The target is a bacterial protein with a MarR-type helix-turn-helix domain, a fold well known from transcriptional regulators.

Target sequence: MSTPIPSELRNLARYREALRKLFRATELAARNIGLTPQQHLLLVGAAGLGGTEGVSISRLADFLQLRHHTVVELVDRAEAQGYVIRKENPANKREVLVVVTPAGLRKLKQLSTEHRRELQFMRRRMDILDIERVSTRGPRRP

The starting design is a minibinder of 66 residues: MSILEQLREAARGDDPEFAFFRQFFDRAETLEELKELLREGARRMGAFAPAFRFTLEYVESLERAQ

This is the structural model for those sequences.
Amino acid sequence: MSTPIPSELRNLARYREALRKLFRATELAARNIGLTPQQHLLLVGAAGLGGTEGVSISRLADFLQLRHHTVVELVDRAEAQGYVIRKENPANKREVLVVVTPAGLRKLKQLSTEHRRELQFMRRRMDILDIERVSTRGPRRP
Amino acid sequence: MSILEQLREAARGDDPEFAFFRQFFDRAETLEELKELLREGARRMGAFAPAFRFTLEYVESLERAQ
């Protein structure tokens, strides 16, 4: 009987594969509705981190792992498209907050619809990662 | 090696998906802090929320293996 691959290594490999597939699905969904991957991340970050209050450009840059000037350019483009607006931070008037508009929220809903099938696929693979319940020694072994 | 160290190693490399989660693994000082960050992402991050949930499940699987 061959030595089985350690479950730690198998779970690591499946985790890395699942993340790659998920990010590929989000990239494809963005492209299908005319957005770059970075624009997709900007809208998701602004909506998720900012809610109705908004989020600073510095916070977005940290979250997106992008340089500040790159985020400024992404925000400029999204604002020109009507997906976000800039507003003053009431607690710090030198700081600009980015707020997602209703049009931006509708675009995010389109994105979710575009990759629903792939999200269902990823959910099934997450069930396979349960190390306590999955056995490579079971009936599926050679 | 600690679970946080294992996660940082799991997310090594320059691919965007791993660089994205590595920032959370690097930022967190304790495992409970990391899990709270991942739960927040799972609640707030739209189309990326499944990635946060999946990462949280992976973290919990490492805990169970100890």
């Amino acid at each position: 009987m061959s030595t089985p691959i350690p479950s730690e290594l198998r779970n690591l490999a499946r985790y890395r594969e699942a993340l790659r597939k998920l990010f590929r699905a989000t990239e494809l969904a963005a492209r299908n509705i005319g957005l770059t991957p970075q624009q997709h991340l900007l809208l998701v970050g602004a909506a998720g981190l900012g809610g109705t209050e908004g989020v600073s450009i510095s916070r977005l840059a940290d979250f997106l792992q992008l340089r500040h000037h790159t985020v400024v350019e992404l925000v400029d483009r999204a604002e020109a498209q009507g997906y976000v607006i800039r507003k003053e931070n009431p607690a710090n008037k030198r700081e600009v907050l980015v707020v997602v508009t209703p049009a931006g929220l509708r675009k995010l809903k389109q994105l979710s619809t575009e990759h629903r099938r792939e999200l269902q696929f990823m959910r099934r693979r997450m069930d396979i990662l349960d190390i306590e319940r999955v056995s490579t020694r079971g009936p599926r072994r050679p | 090696m600690s679970i946080l160290e294992q996660l940082r190693e799991a997310a090594r490399g320059d691919d965007p998906e791993f660089a994205f989660f590595r920032q959370f693994f690097d930022r967190a000082e304790t495992l409970e802090e990391l899990k709270e960050l991942l739960r927040e992402g799972a609640r707030r991050m739209g189309a990326f929320a499944p990635a946060f949930r999946f990462t949280l499940e992976y973290v919990e699987s490492l805990e169970r293996a100890q």

The site is mostly helical. On the target, Tyr15, Leu19, Leu22, Phe23, Val44 and Phe63 offer nonpolar surface, alongside polar and charged residues such as Arg16, Arg20, His40, Asp62 and His115. Every structure and outcome described here is computed, not measured. Each mutant carries one substitution in the binder and is compared with the template, the best design up to that point.

If arginine 27 to methionine were the only difference from the template, would binding stay the same?

Result: No, it is predicted to fall sharply. Arg27, in the binder's second helix, forms a salt bridge with the target's Asp62. Methionine is long but uncharged, and the mutant has no reliable docked position, suggesting that length cannot replace that pairing.

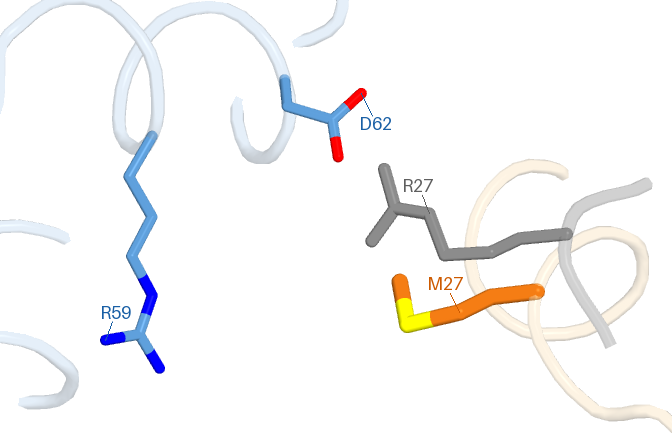
Arginine 27 to methionine near the target's Arg59 and Asp62, with the old side chain gray, the new one orange and target residues blue. These views use one predicted model apiece and draw its polar contacts as dashes; the text goes by what most predictions agree on, which may be fewer bonds.

True or false: with phenylalanine 48 to asparagine, the binder no longer binds as well as the template.

Result: True; predicted binding is far weaker. Phe48, in the binder's fourth helix, nestles among the target's Phe23, Thr26, His40, Leu41 and Val44. Small, polar asparagine probably cannot fill this largely nonpolar pocket, and no convincing complex emerges.

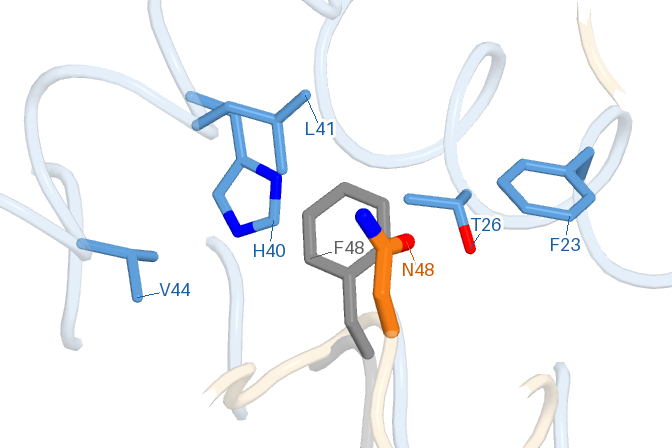
Phenylalanine 48 to asparagine, with the target's Phe23, Thr26, His40, Leu41 and Val44.

What is the call on alanine 51 to arginine: keep, cut, or indifferent?

Result: Cut; modelled binding worsens greatly. The methyl group of Ala51, also in the fourth helix, rests against the target's Leu22 and Phe23. Arginine brings bulk and charge to what looks like a tight, oily spot, and the binder's placement becomes uncertain.

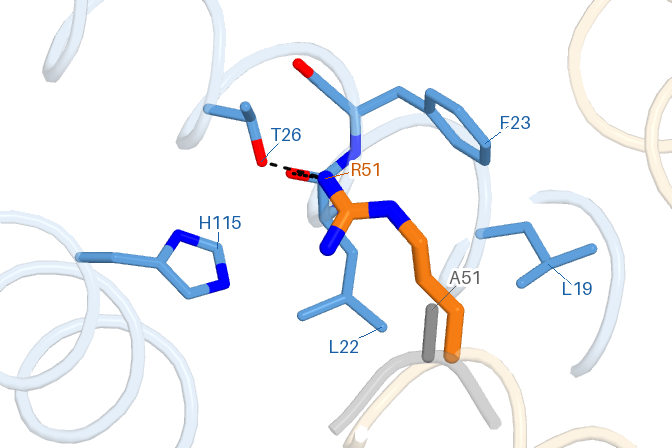
Alanine 51 to arginine, with target residues including Leu22 and Phe23.

Should we expect arginine 27 to tyrosine to leave binding intact, or change it?

Result: Change it, much for the worse in the prediction. Tyrosine can donate a hydrogen bond but has no positive charge for the target's Asp62. As with methionine, no dependable binding arrangement is found.

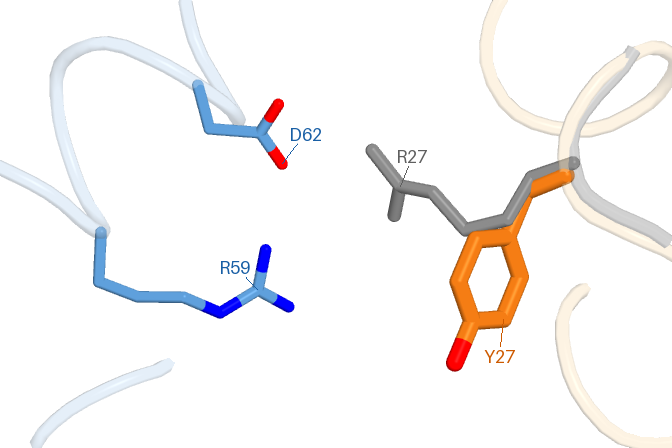
Arginine 27 to tyrosine, laid onto the earlier design's pose, near the target's Arg59 and Asp62.

What is the verdict on glutamate 17 to lysine?

Result: Detrimental to predicted binding. Glu17, in the binder's second helix, lies against the target's Leu19, Arg20 and Phe23 and forms a salt bridge with Arg20. Lysine retains only the Phe23 contact and pairs with the target's Glu27 instead, while the binder's Phe20 and Pro50 lose contacts. A positive charge may be unwelcome so near Arg20.

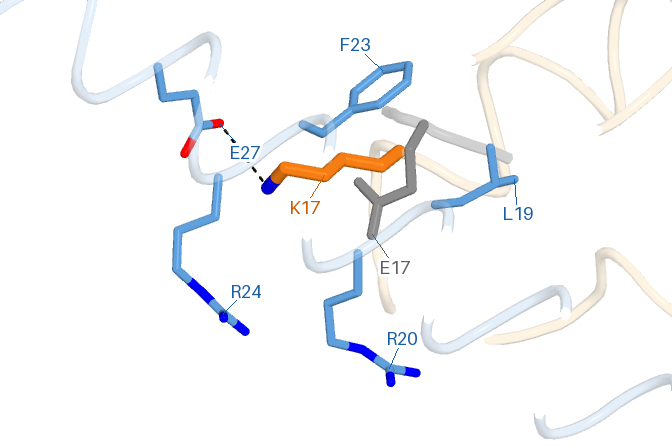
Glutamate 17 to lysine, with target residues including Arg20, Phe23 and Glu27.

Consider glutamate 17 to arginine. Does it raise, lower, or preserve binding?

Result: It lowers computed binding. Arginine touches the target's Arg20 and Phe23 but forms no salt bridge. The binder also loses the backbone hydrogen bond from its Arg12 to the target's Arg16, and some packing by its own Phe18 and Phe20. Repulsion between like charges is again plausible.

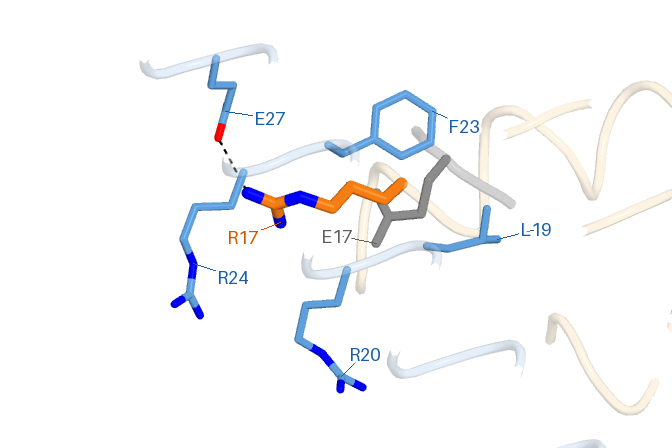
Glutamate 17 to arginine, with target residues including Leu19, Arg20 and Phe23.

If threonine 55 to methionine were the only change, would binding remain the same?

Result: No, a large decrease is predicted. Thr55, in the binder's fourth helix, both touches the target's Tyr15 and hydrogen-bonds to it. Methionine is longer and has no hydroxyl, and either difference could explain why the mutant cannot be placed with confidence.

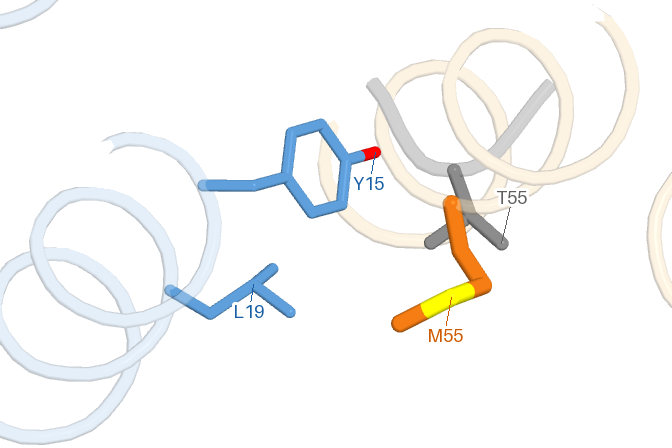
Threonine 55 to methionine beside the target's Tyr15 and Leu19.

True or false: with alanine 51 to leucine, the binder falls short of the template.

Result: True, and by a wide predicted margin. Leucine still meets the target's Leu22 and Phe23, though the binder's Phe20 loses touch with Phe23. The contacts alone hardly explain so large a drop, but with arginine also faring badly, limited room is a reasonable inference.

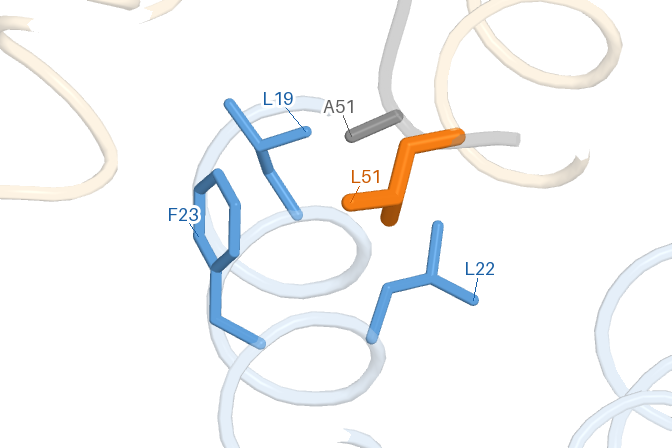
Alanine 51 to leucine beside the target's Leu19, Leu22 and Phe23.

Keep, cut, or indifferent: what is the call on aspartate 15 to serine?

Result: Indifferent; predicted binding is about flat, and the template stays. Asp15, in a binder loop, forms a salt bridge with the target's Arg20, whereas serine makes no lasting contact. The binder's Phe18 and Pro50 also shed some packing. The bridge seems dispensable, perhaps because water competes for these charges.

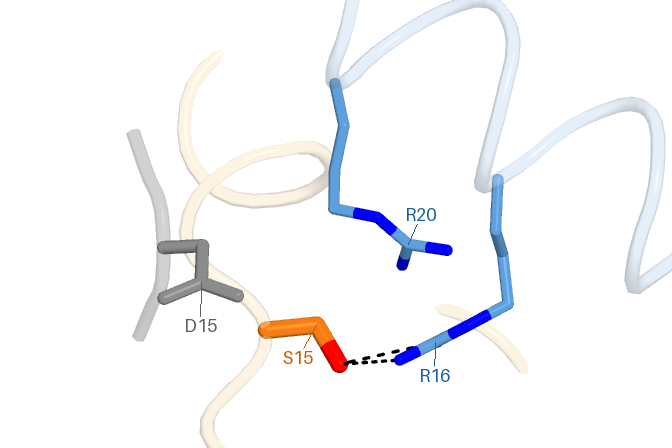
Aspartate 15 to serine near the target's Arg16 and Arg20.

Should we expect phenylalanine 18 to lysine to leave binding intact, or change it?

Result: Change it, with a steep predicted decline. Phe18, in the binder's second helix, lies across the target's Arg16, Leu19 and Arg20. An aromatic ring suits both leucine and the flanks of arginines, whereas lysine would put a positive charge beside two others. The model finds no trustworthy fit.

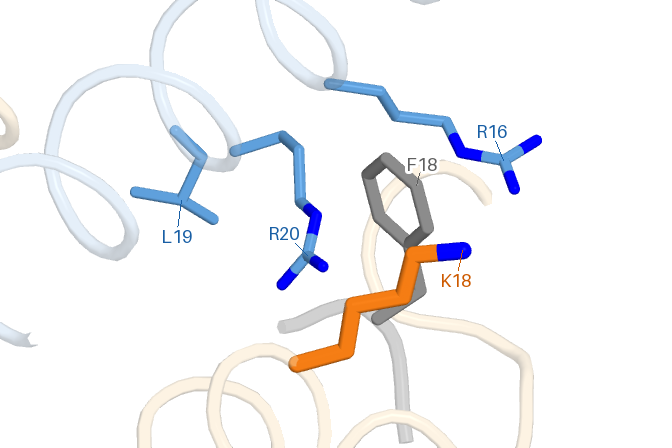
Phenylalanine 18 to lysine beside the target's Arg16, Leu19 and Arg20.

And the verdict on phenylalanine 54 to glutamine?

Result: Strongly detrimental, as modelled. Phe54, in the binder's fourth helix, contacts the target's Tyr15, Ala18 and Met126. Glutamine keeps the first two and trades Met126 for Leu22, while the binder's Arg44 and Tyr58 lose some packing. Its polar amide is probably a poor match for these nonpolar neighbours.

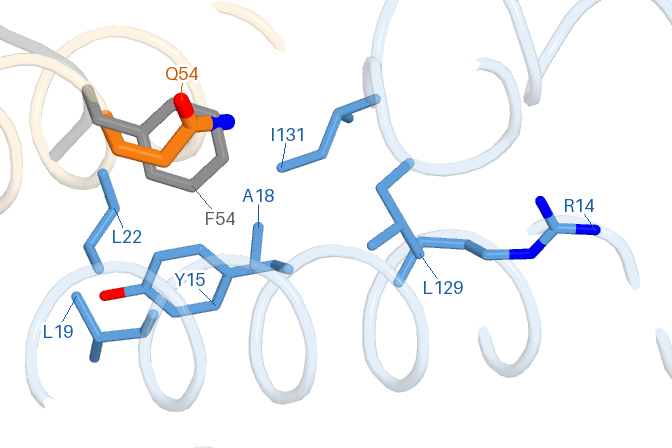
Phenylalanine 54 to glutamine, with target residues including Tyr15, Ala18 and Leu22.

Consider arginine 27 to alanine. Does it raise, lower, or preserve binding?

Result: It lowers predicted binding drastically. Alanine can neither reach the target's Asp62 nor complement its charge, and the docking becomes unreliable. Since so small a residue fares badly too, crowding is unlikely to explain the losses at this position.

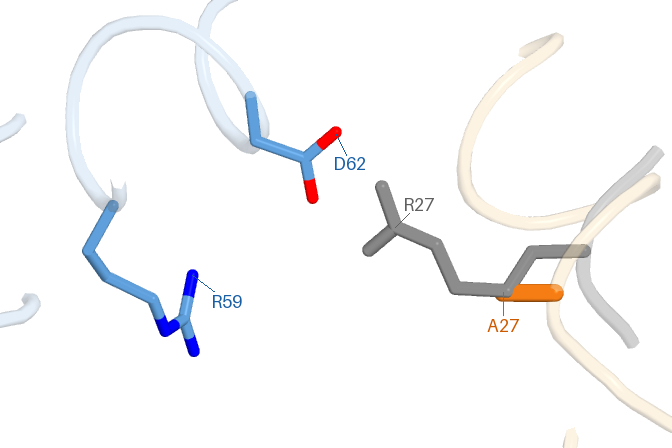
Arginine 27 to alanine near the target's Arg59 and Asp62.

With alanine 11 to tyrosine as the only difference, would binding hold steady?

Result: No, it is expected to drop a long way. Ala11, in the binder's first helix, only grazes the target's Arg16, yet the mutant yields no credible complex. That faint contact explains little. A large ring might disturb the binder's neighbouring Ala10 and Arg12, whose backbones hydrogen-bond to Arg16.

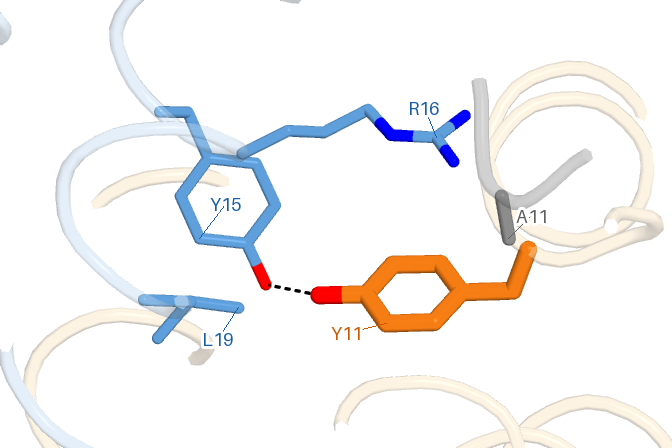
Alanine 11 to tyrosine near the target's Tyr15, Arg16 and Leu19.

True or false: with alanine 47 to serine, the binder no longer binds as well as the template.

Result: False; it is predicted to bind better, and this mutant becomes the template. Ala47, in the loop before the binder's fourth helix, leans on the target's His115. Serine keeps that contact and adds a hydrogen bond to the target's His40 and a backbone hydrogen bond with His115. A small hydroxyl-bearing side chain appears well suited to these histidines.

Elsewhere, the binder's Glu40 gains a salt bridge with the target's Arg59, and the binder's Phe52 meets the target's Phe63. These gains may also help offset contacts lost by the binder's Phe18, Arg44 and Pro50.

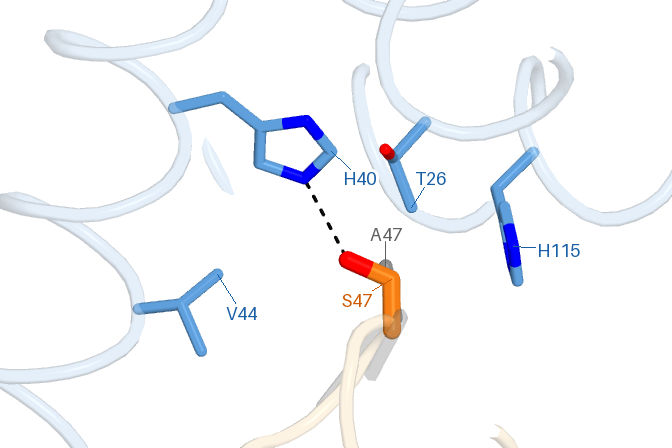
Alanine 47 to serine, with the target's Thr26, His40, Val44 and His115.

What is the call on arginine 27 to glutamine: keep, cut, or indifferent?

Result: Cut; computed binding worsens. In this template, Arg27 engages both the charge and the backbone of the target's Asp62 and rests against its Gln65. Glutamine holds none of these steadily, and the binder's Ala10 and Phe52 lose contacts too. Polarity without arginine's charge and reach seems insufficient.

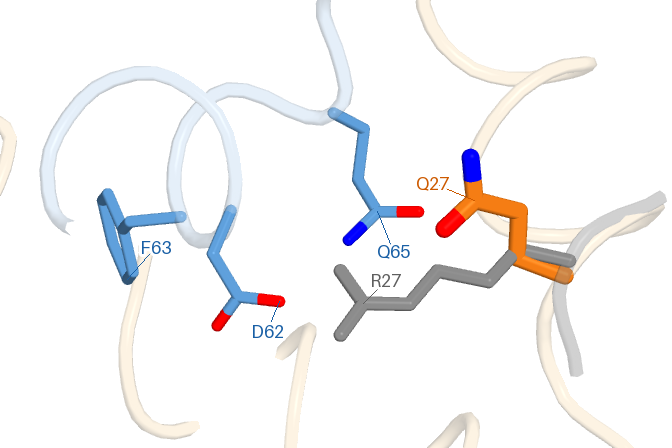
Arginine 27 to glutamine near the target's Asp62, Phe63 and Gln65.

Should we expect phenylalanine 21 to tyrosine to leave binding intact, or change it?

Result: Change it, severely for the worse in the model. Both rings, on the binder's second helix, contact the target's Leu19 and Phe23, but with tyrosine the binder shifts. Its first helix gains contacts with the target's Glu8 and Tyr15, while its Glu17, Phe20 and Phe24 lose packing. The added hydroxyl may be hard to accommodate in this nonpolar patch.

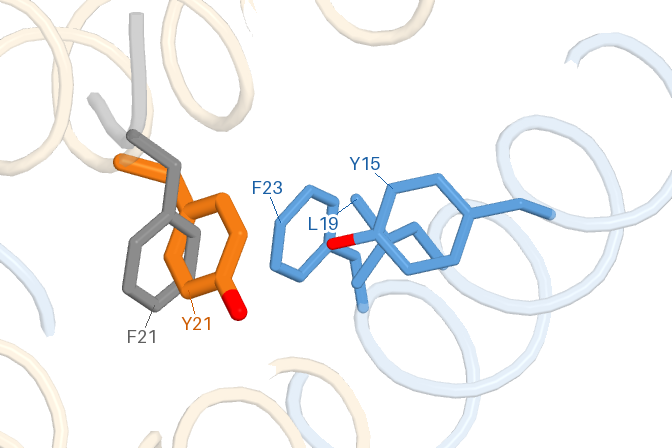
Phenylalanine 21 to tyrosine, with the old binder laid onto the new pose, beside the target's Tyr15, Leu19 and Phe23.

What is the verdict on phenylalanine 54 to leucine?

Result: Beneficial in the prediction, so the substitution joins Ser47 in the template. Here Phe54 touches the target's Tyr15, Ala18 and Val134. Leucine keeps Tyr15 and Ala18, gives up Val134, and reaches Leu19, Leu22 and Ile131. Its branched shape probably fits more snugly than the ring, while remaining nonpolar, unlike glutamine.

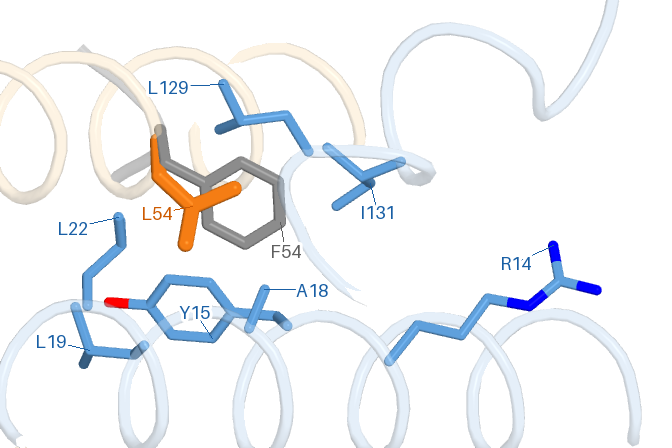
Phenylalanine 54 to leucine, with target residues including Tyr15, Ala18, Leu19, Leu22 and Ile131.

Consider glutamate 40 to histidine. Does it raise, lower, or preserve binding?

Result: It lowers modelled binding. At this position in the binder's third helix, both side chains lie against the target's Phe63, so the contacts do not explain the decline. Losing a negative charge near the target's Arg59, an earlier partner of Glu40, may contribute.

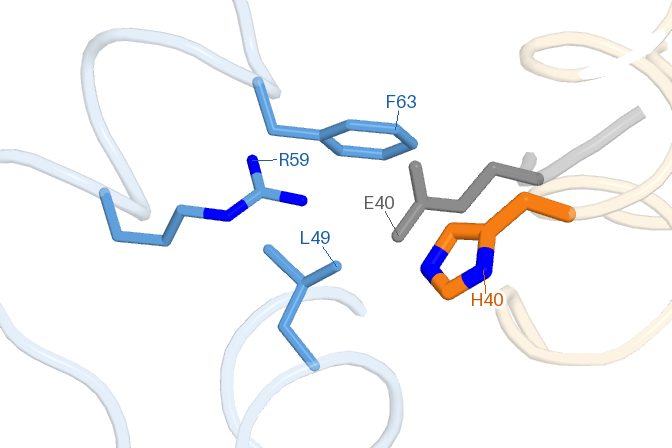
Glutamate 40 to histidine near the target's Leu49, Arg59 and Phe63.

If glutamate 17 to glycine were the only difference from the template, would binding stay the same?

Result: No, it is predicted to increase, and the substitution is carried forward. Glycine gives up the salt bridge with the target's Arg20 and merely brushes Leu19 and Phe23. Meanwhile, the binder's Phe20 gains contact with the target's Leu64, and the binder's Ala51 with the target's Leu22. Removing the side chain may let the surfaces settle together. This suggests that lysine and arginine suffer from their bulk and positive charge more than from the missing bridge.

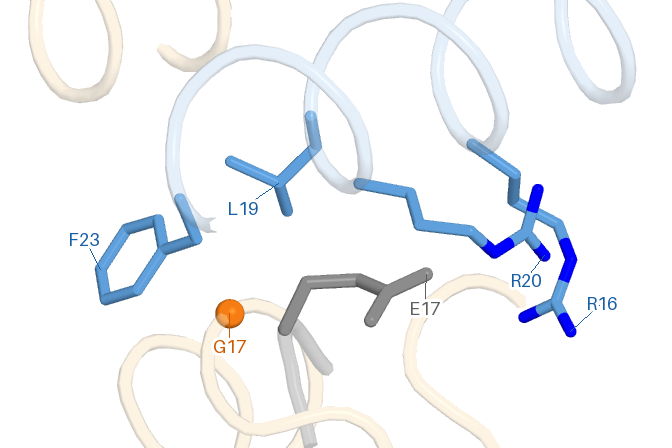
Glutamate 17 to glycine beside the target's Arg16, Leu19, Arg20 and Phe23.

The best design overall combines alanine 47 to serine, phenylalanine 54 to leucine and glutamate 17 to glycine. It is predicted to bind far better than the starting design, with a confidently modelled interface.

Final sequence: MSILEQLREAARGDDPGFAFFRQFFDRAETLEELKELLREGARRMGSFAPAFRLTLEYVESLERAQ

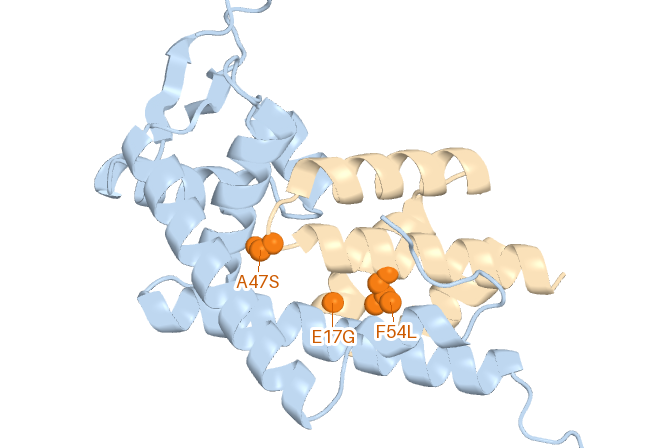
The whole final complex, with the target pale blue, the binder pale orange and side chains that differ from the start as orange spheres.

What does this target want from a binder?

The predictions favor a closely fitted nonpolar core. The binder's Phe18 and Phe21 cover the target's Leu19, the binder's Phe48 fills the pocket between the target's Phe23 and Val44, and the binder's Leu54 lies against the target's Tyr15, Ala18, Leu19 and Leu22. They also favor selected polar partners: Arg27 for the target's Asp62, Ser47 for its His40 and His115, Thr55 for its Tyr15, and, more tentatively, Glu40 for its Arg59.

Small residues are preferred at binder positions 11, 17 and 51, and salt bridges to the target's Arg20 appear optional. The predictions argue against positive charge at binder positions 17 and 18, bulk at 11 and 51, polar groups at 21, 48 and 54, and giving up the arginine at 27.